Researcher: The target is a vibriobactin-specific isochorismatase from Planctomycetota, or possibly one domain of it: MPHANMLEADLTALVVIDVQEKMLSAISSSTPDALVARMAVLVKTARLLDVPVIFTEQYPRGLGSTDAGLVETLAGATGPLEKTTCSCWRDEGFRAALQATEREHVILCGVETHVCIQQTALDLLRVDYVPFVPADAVGSRRPVDYQTALDRMRSAGVVVSTVESLMFELIERCDHPRFKEFLKLVK

The starting design is a 90-residue minibinder: DELREKYELMKEAARRRDVRKVIETARFAVKQILRMHKEMSPEDKKAFRSINRRYRESIENGDPEELFRAAEEALELALEAREKIRRARQ

Folding the sequences together gives this model.
Amino acid sequence: MPHANMLEADLTALVVIDVQEKMLSAISSSTPDALVARMAVLVKTARLLDVPVIFTEQYPRGLGSTDAGLVETLAGATGPLEKTTCSCWRDEGFRAALQATEREHVILCGVETHVCIQQTALDLLRVDYVPFVPADAVGSRRPVDYQTALDRMRSAGVVVSTVESLMFELIERCDHPRFKEFLKLVK
Amino acid sequence: DELREKYELMKEAARRRDVRKVIETARFAVKQILRMHKEMSPEDKKAFRSINRRYRESIENGDPEELFRAAEEALELALEAREKIRRARQ
């Protein structure tokens, strides 16, 4: 029985996908600011726990750069990795960067849930990664695309979760040396 | 010994060209390696990176012969690393 669907910080990489202002302005779920805030919390947690962070930009010449609200939080991460594919895995630069992390659990956050997120998650499953998608850190222009993509990913074996659930799996224990700092991130 | 059993199952599956079963046994080996990862030598960690890269590439490229080789090497590494760790604990 697969109860190995819990994160371990030493096995985890975080991938932040295409969080570009022009793409965020079209999201119709919660406000773009709320979505970016959840992603920022996740990135700060990853950095606190030495989880490698990779971020991508879709065709930034046409779609602009990563949202200003996230850029400072992403300082020191690997990226931006520019791509024109929907699935990050189909970009050679991304494949090399992810494999260099030597990680097996991959958290995917960003936009759009039913396009780059879903296609990346399904490709990662195919090549034997364990993808995790926090539902509150992904978004789509239309609710039906968002919900259908989460349902499809869950049925395929992607671990659909939330930012807070994943944060607590990463810290694991309340006597972790960084637990006090971790609690400042929980909201 | 479940790891040795998986190794034998992998060899039989490879002879039958049962790609799905070979993948299942390779997944088991990778899980065992990840459990041991912190205690593995730098050389065994390097071997794992190489094997895992080739394993994933073989799936991407649809290359069953390379898949079978990478799966066998993963299971061998898991067995060897486990033995080294057991000796170091004694």

How does it sit?

Modeller: Its second and third helices meet a largely acidic patch of loops. Binder Arg27, Arg49 and Arg56 form salt bridges with target Asp128, Glu102 and Glu104, respectively, while binder Glu60 reaches target Trp89 and Arg126. All structures and outcomes here are computed, with nothing measured in a lab.

Researcher: Each trial alters the template, our best binder so far. How do arginine in place of Leu34 and lysine in place of Arg56 change binding?

Modeller: They boost predicted binding. On helix 2, Arg34 lies against target Leu11 and Glu104 as leucine did, bringing positive charge to an acidic area. On helix 3, Lys56 keeps the Glu104 salt bridge but lets go of target Val127. Neither can take sole credit, and both enter the template.

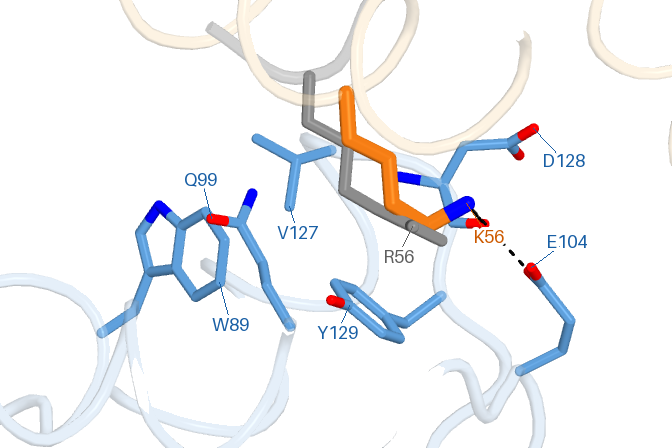
Lysine in place of Arg56 near target Glu104, Val127 and Asp128, with the old side chain gray, the new one orange and target residues blue. Dashes in these pictures mark polar contacts in a single prediction; a bond that most other predictions lack is treated as absent in the text.

Researcher: How do tyrosine in place of Phe48 and asparagine in place of Lys56 alter the interaction?

Modeller: The predicted interaction is greatly diminished, with no reliable arrangement of the complex. Both original residues contact target Glu104 from helix 3. Asparagine is short and neutral, so it cannot supply lysine's salt bridge, though tyrosine's added hydroxyl may also matter.

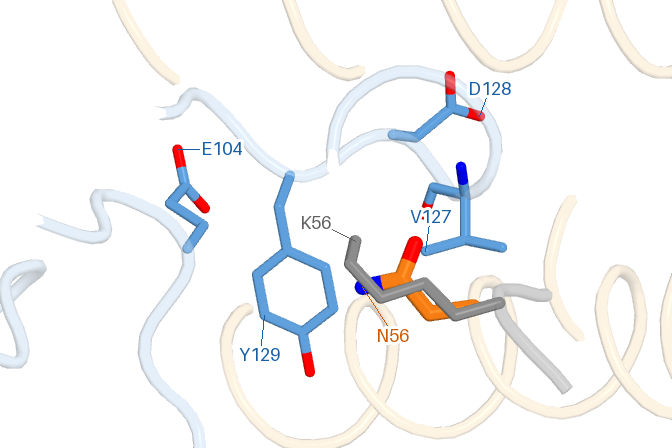
Asparagine in place of Lys56, with target Glu104, Asp128 and Tyr129.

Researcher: With tyrosine in place of Lys38 and leucine in place of Ile59, does it bind more or less avidly?

Modeller: Far less avidly, the prediction suggests, and its placement is uncertain. Tyrosine gives up the salt bridge from helix 2 to target Glu172, while leucine reshapes the side chain resting on target Val127. Either could be responsible.

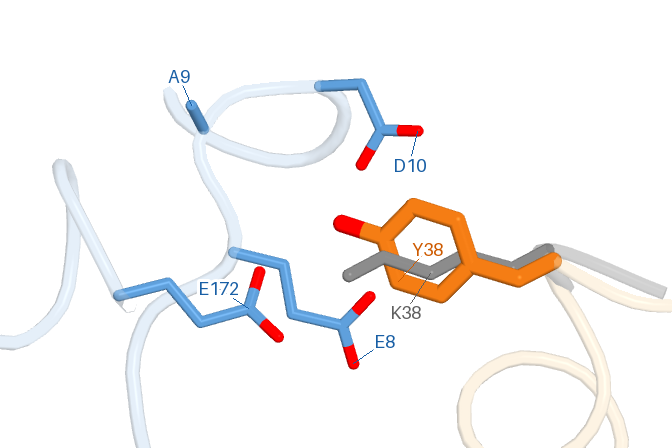
Tyrosine in place of Lys38, laid onto the earlier pose near target Glu8 and Glu172.

Researcher: What do asparagine in place of Val30 and valine in place of Lys56 do to binding?

Modeller: They sharply erode modelled binding, leaving no trustworthy pose. Val30, on helix 2, only grazes target Glu104 and Asp128. Lys56 has more to lose, since valine offers neither the charge for Glu104 nor a side-chain hydrogen bond for the Asp128 backbone.

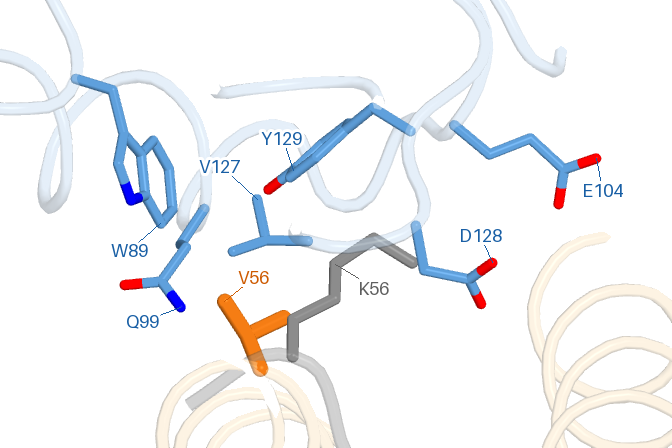
Valine in place of Lys56, with target Glu104, Asp128 and Tyr129.

Researcher: What becomes of the interaction with phenylalanine in place of Tyr55 and arginine in place of Lys56?

Modeller: It is predicted to weaken greatly, and the binder finds no convincing position. Phenylalanine lacks the hydroxyl that hydrogen-bonds to target Asp128. Arginine fits at 56 in the starting design, so the missing hydroxyl is a suspect, but this trial cannot separate the two.

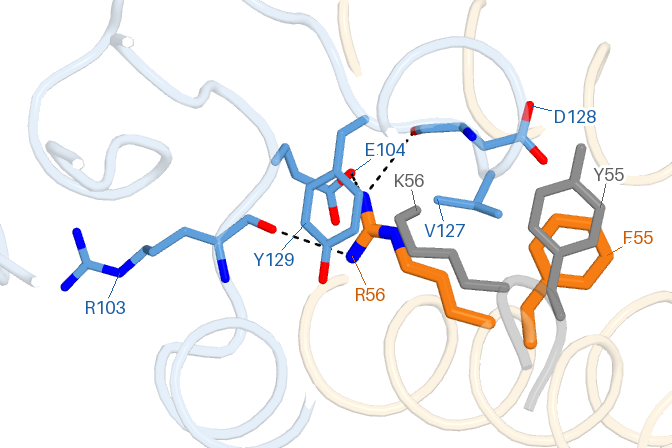
Arginine in place of Lys56 and phenylalanine in place of Tyr55, near target Glu104 and Asp128.

Researcher: Is binding more or less avid with lysine in place of Arg35 and glutamine in place of Arg53?

Modeller: Less avid, by prediction, with no dependable pose. Arg35 just brushes target His3, and Arg53 skims target Gln99, Ala100 and Glu102. Such light contacts explain little, although losing a positive charge near Glu102 might contribute.

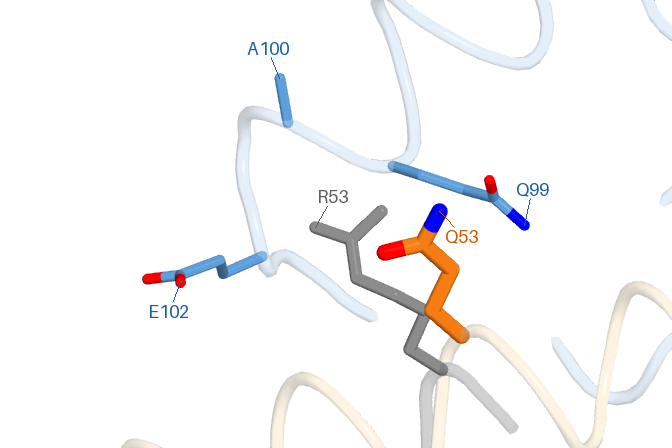
Glutamine in place of Arg53, with target Gln99, Ala100 and Glu102.

Researcher: How is binding affected by phenylalanine in place of Arg27 and lysine in place of Arg49?

Modeller: Predicted binding falls steeply, and the docking becomes unclear. An aromatic ring on helix 2 cannot replace arginine's salt bridge to target Asp128. Lysine retains the charge facing target Glu102, so it looks the milder swap, though that is an inference.

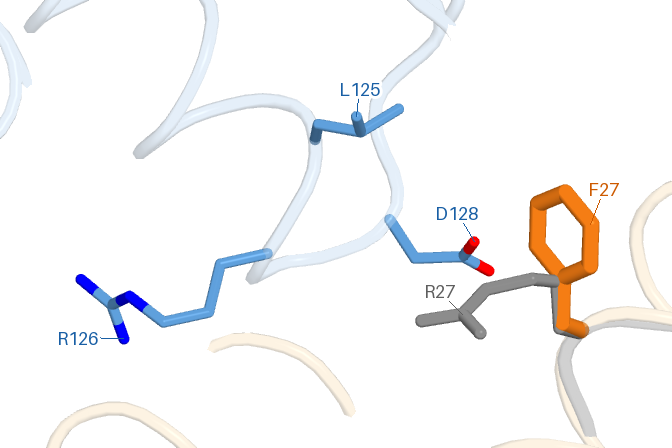
Phenylalanine in place of Arg27, laid onto the earlier pose near target Arg126 and Asp128.

Researcher: How do tyrosine in place of Arg49 and isoleucine in place of Glu60 alter the interaction?

Modeller: It is much diminished in the model, which settles on no credible complex. Helix 3 gives up two salt bridges, Arg49 to target Glu102 and Glu60 to target Arg126. Isoleucine also cannot accept the hydrogen bond from target Trp89.

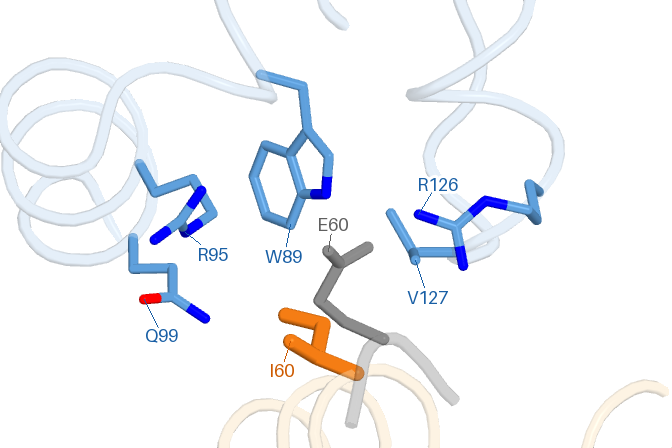
Isoleucine in place of Glu60, with target Trp89, Arg95 and Arg126.

Researcher: After asparagine in place of Lys31, does it bind more or less avidly?

Modeller: More avidly, according to the prediction. Neither residue at this helix 2 position keeps a steady hold on the target, so the effect seems indirect. Binder Arg27 gains a hydrogen bond to the target's Arg126 backbone, and binder Arg34 now bridges to target Asp128 and rests on Val130. Asn31 joins the template.

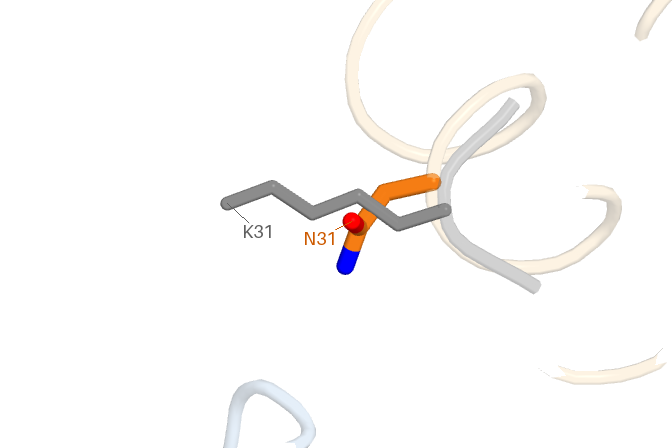
Asparagine in place of Lys31, with no target residue close enough to draw.

Researcher: How do arginine in place of Lys56 and glutamine in place of Glu60 change binding?

Modeller: They erode predicted binding heavily. Arg56 adds contacts with target Val127, while Gln60 hydrogen-bonds to target Trp89 and Arg126 but loses the salt bridge and the packing on Trp89. On helix 2, Arg27 loses its backbone hydrogen bond, Arg34 its bridge to target Asp128, and Arg35 its contact with target His3. Those losses may outweigh the local gains.

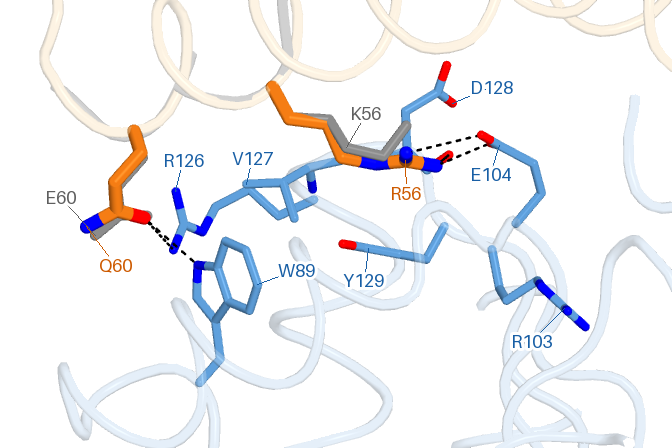
Arginine in place of Lys56 and glutamine in place of Glu60, near target Trp89, Glu104, Arg126 and Val127.

Researcher: What happens to the interaction with methionine in place of Arg34 and leucine in place of Phe48?

Modeller: The modelled interaction is greatly reduced, and the binder shifts. Arg34 bridges both target Glu104 and Asp128, whereas methionine merely lies against target Leu11. Leucine does not sustain phenylalanine's contact with Glu104. Together they remove much of the hold on the acidic centre.

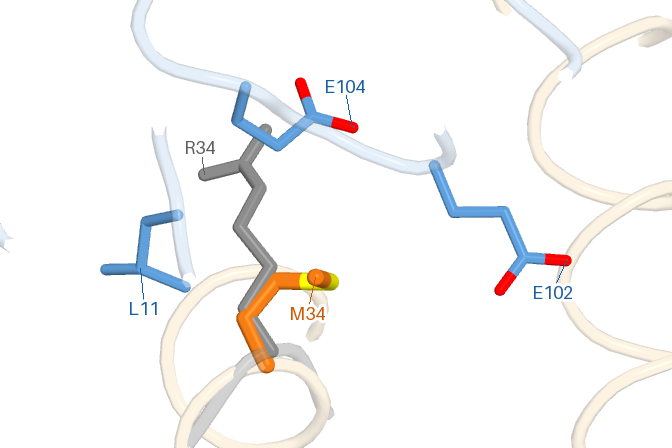
Methionine in place of Arg34, with the old binder laid onto the new pose near target Leu11 and Glu104.

Researcher: Does it bind more or less avidly with serine in place of Arg53 and lysine in place of Glu60?

Modeller: Much less avidly, the model suggests, and no pose is reliable. Serine shortens a side chain that only skims target Gln99 and Glu102. Lysine reverses the charge facing target Arg126, probably causing repulsion, and cannot accept a hydrogen bond from target Trp89.

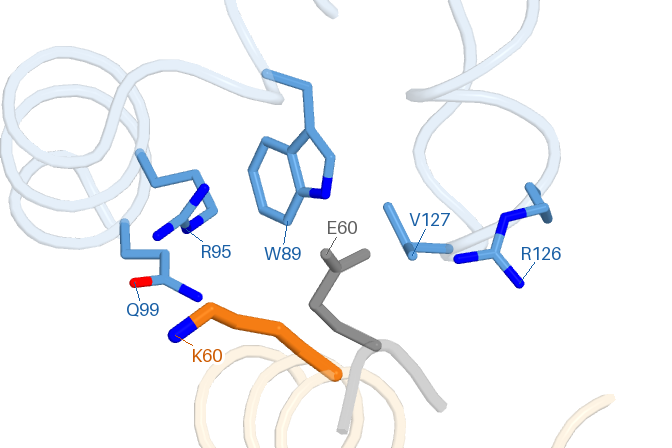
Lysine in place of Glu60, with target Trp89, Arg95 and Arg126.

Researcher: What do alanine in place of Asn52 and glutamine in place of Glu60 do to binding?

Modeller: They boost computed binding, and both pass into the template. On helix 3, Ala52 gives up a hydrogen bond to target Glu104. Gln60 hydrogen-bonds to target Trp89 and Arg126 and lies against Trp89 and Arg95. Binder His37 gains a hydrogen bond to target Glu8, though Lys56 loses its backbone bond to Asp128. Gln60 fares badly alongside Arg56, so its value may depend on its neighbours.

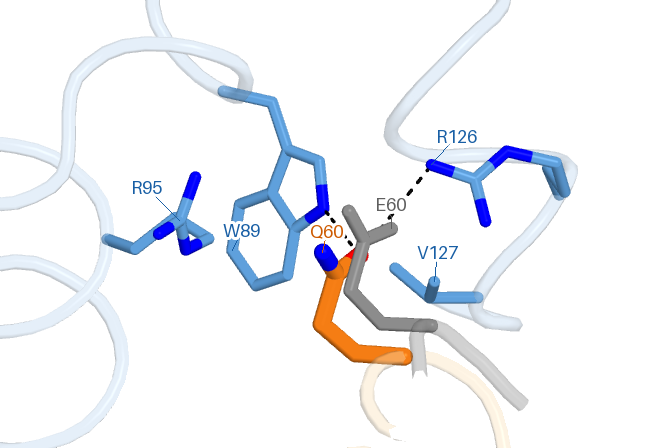
Glutamine in place of Glu60, with target Trp89, Arg95 and Arg126.

Researcher: How does glutamine in place of Arg27 alter the interaction?

Modeller: The predicted interaction is severely diminished, with no well-defined pose, and this swap alone is responsible. Arg27 hydrogen-bonds to the target's Arg126 backbone and lies against Asp128. Glutamine is shorter and neutral, which suggests that reach or positive charge matters here.

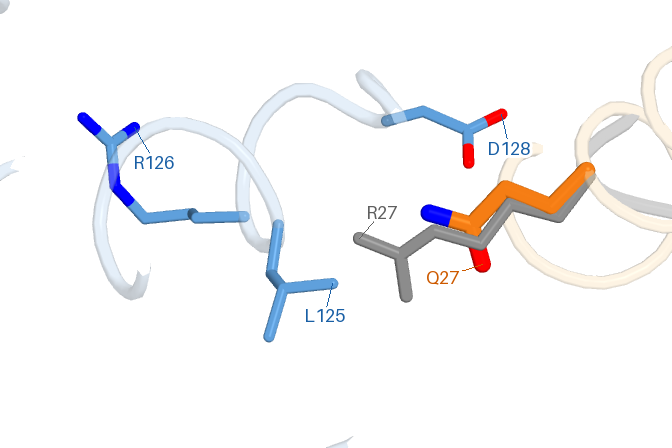
Glutamine in place of Arg27, laid onto the earlier pose near target Arg126 and Asp128.

Researcher: With lysine in place of Arg49 and arginine in place of Lys56, is binding more or less avid?

Modeller: Less avid, as modelled. The salt bridges to target Glu102 and Glu104 both survive, and Arg56 adds backbone hydrogen bonds to target Val127 and Asp128. However, binder His37 leaves target Glu8, and binder Tyr55 loses its hydrogen bond to Asp128. Preserving charge does not guarantee the same fit.

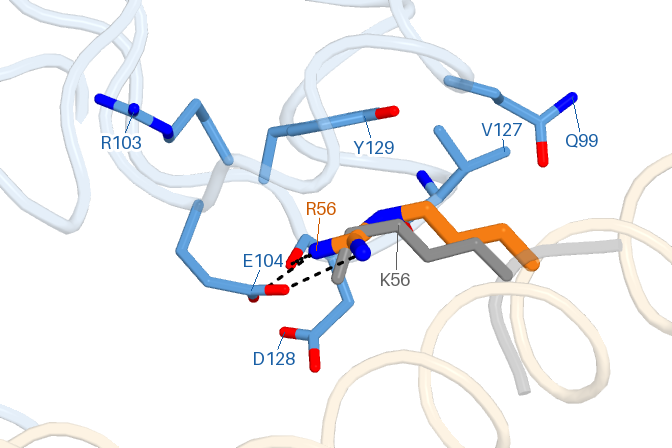
Arginine in place of Lys56, with target Glu104, Val127, Asp128 and Tyr129.

Researcher: How do glutamate in place of Arg20 and methionine in place of Val30 change binding?

Modeller: They raise predicted binding, and both are kept. Position 20, on helix 2, has no lasting target contact either way. The longer Met30 settles against target Asp128, which valine only grazes, and Lys56 regains its bond to that residue's backbone. Arg27 stops packing on Asp128, and Tyr55 loses its hydrogen bond there. Methionine's reach plausibly helps, but it is not tried alone.

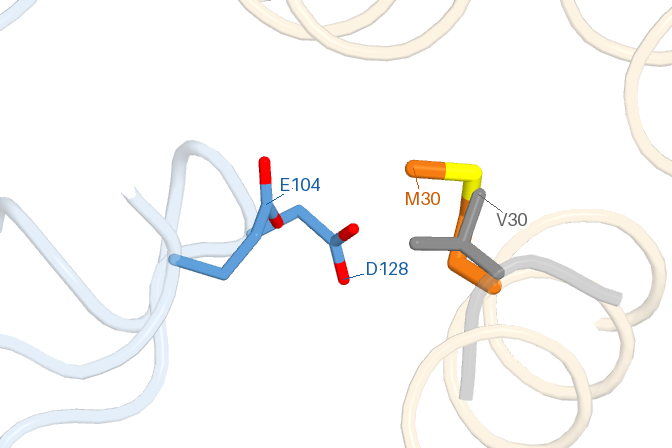
Methionine in place of Val30, with target Glu104 and Asp128.

Researcher: Which design is best overall?

Modeller: This last template, carrying Glu20, Met30, Asn31, Arg34, Ala52, Lys56 and Gln60. It has a confidently modelled interface and is predicted to bind far better than the start: DELREKYELMKEAARRRDVEKVIETARFAMNQIRRMHKEMSPEDKKAFRSIARRYKESIQNGDPEELFRAAEEALELALEAREKIRRARQ

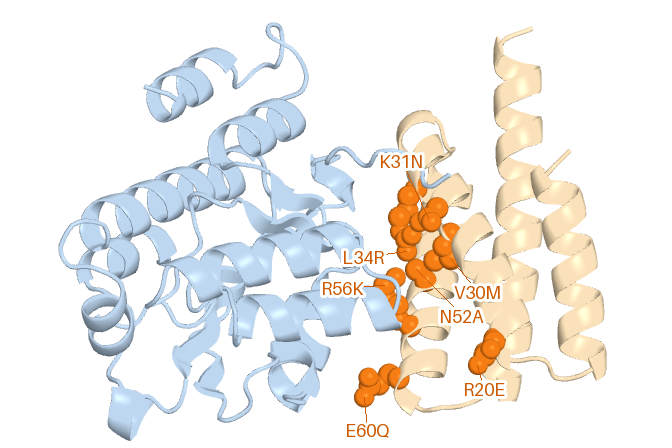
The whole final complex, target pale blue and binder pale orange, with side chains that differ from the start as orange spheres.

Researcher: What does this target want from a binder?

Modeller: The predictions favor long, positive side chains facing its acidic residues: binder Arg34 at target Glu104 and Asp128, Lys56 at Glu104, Arg49 at Glu102 and Lys38 at Glu172. Arg27 is worth keeping too, although it shows no steady contact in the final model.

Around those charges, they favor packing from binder Met30 and Tyr55 on target Asp128, Phe48 on Glu104 and Ile59 on Val127. At the edges, binder His37 hydrogen-bonds to target Glu8, and position 60 suits a hydrogen-bond acceptor for target Trp89.

They disfavor neutral replacements for those key positive residues, and a hydrophobic or positive side chain at 60. Even returning to arginine at 56 accompanies weaker predicted binding each time. Most of this evidence comes from paired swaps, so the overall pattern is firmer than the verdict on any one position.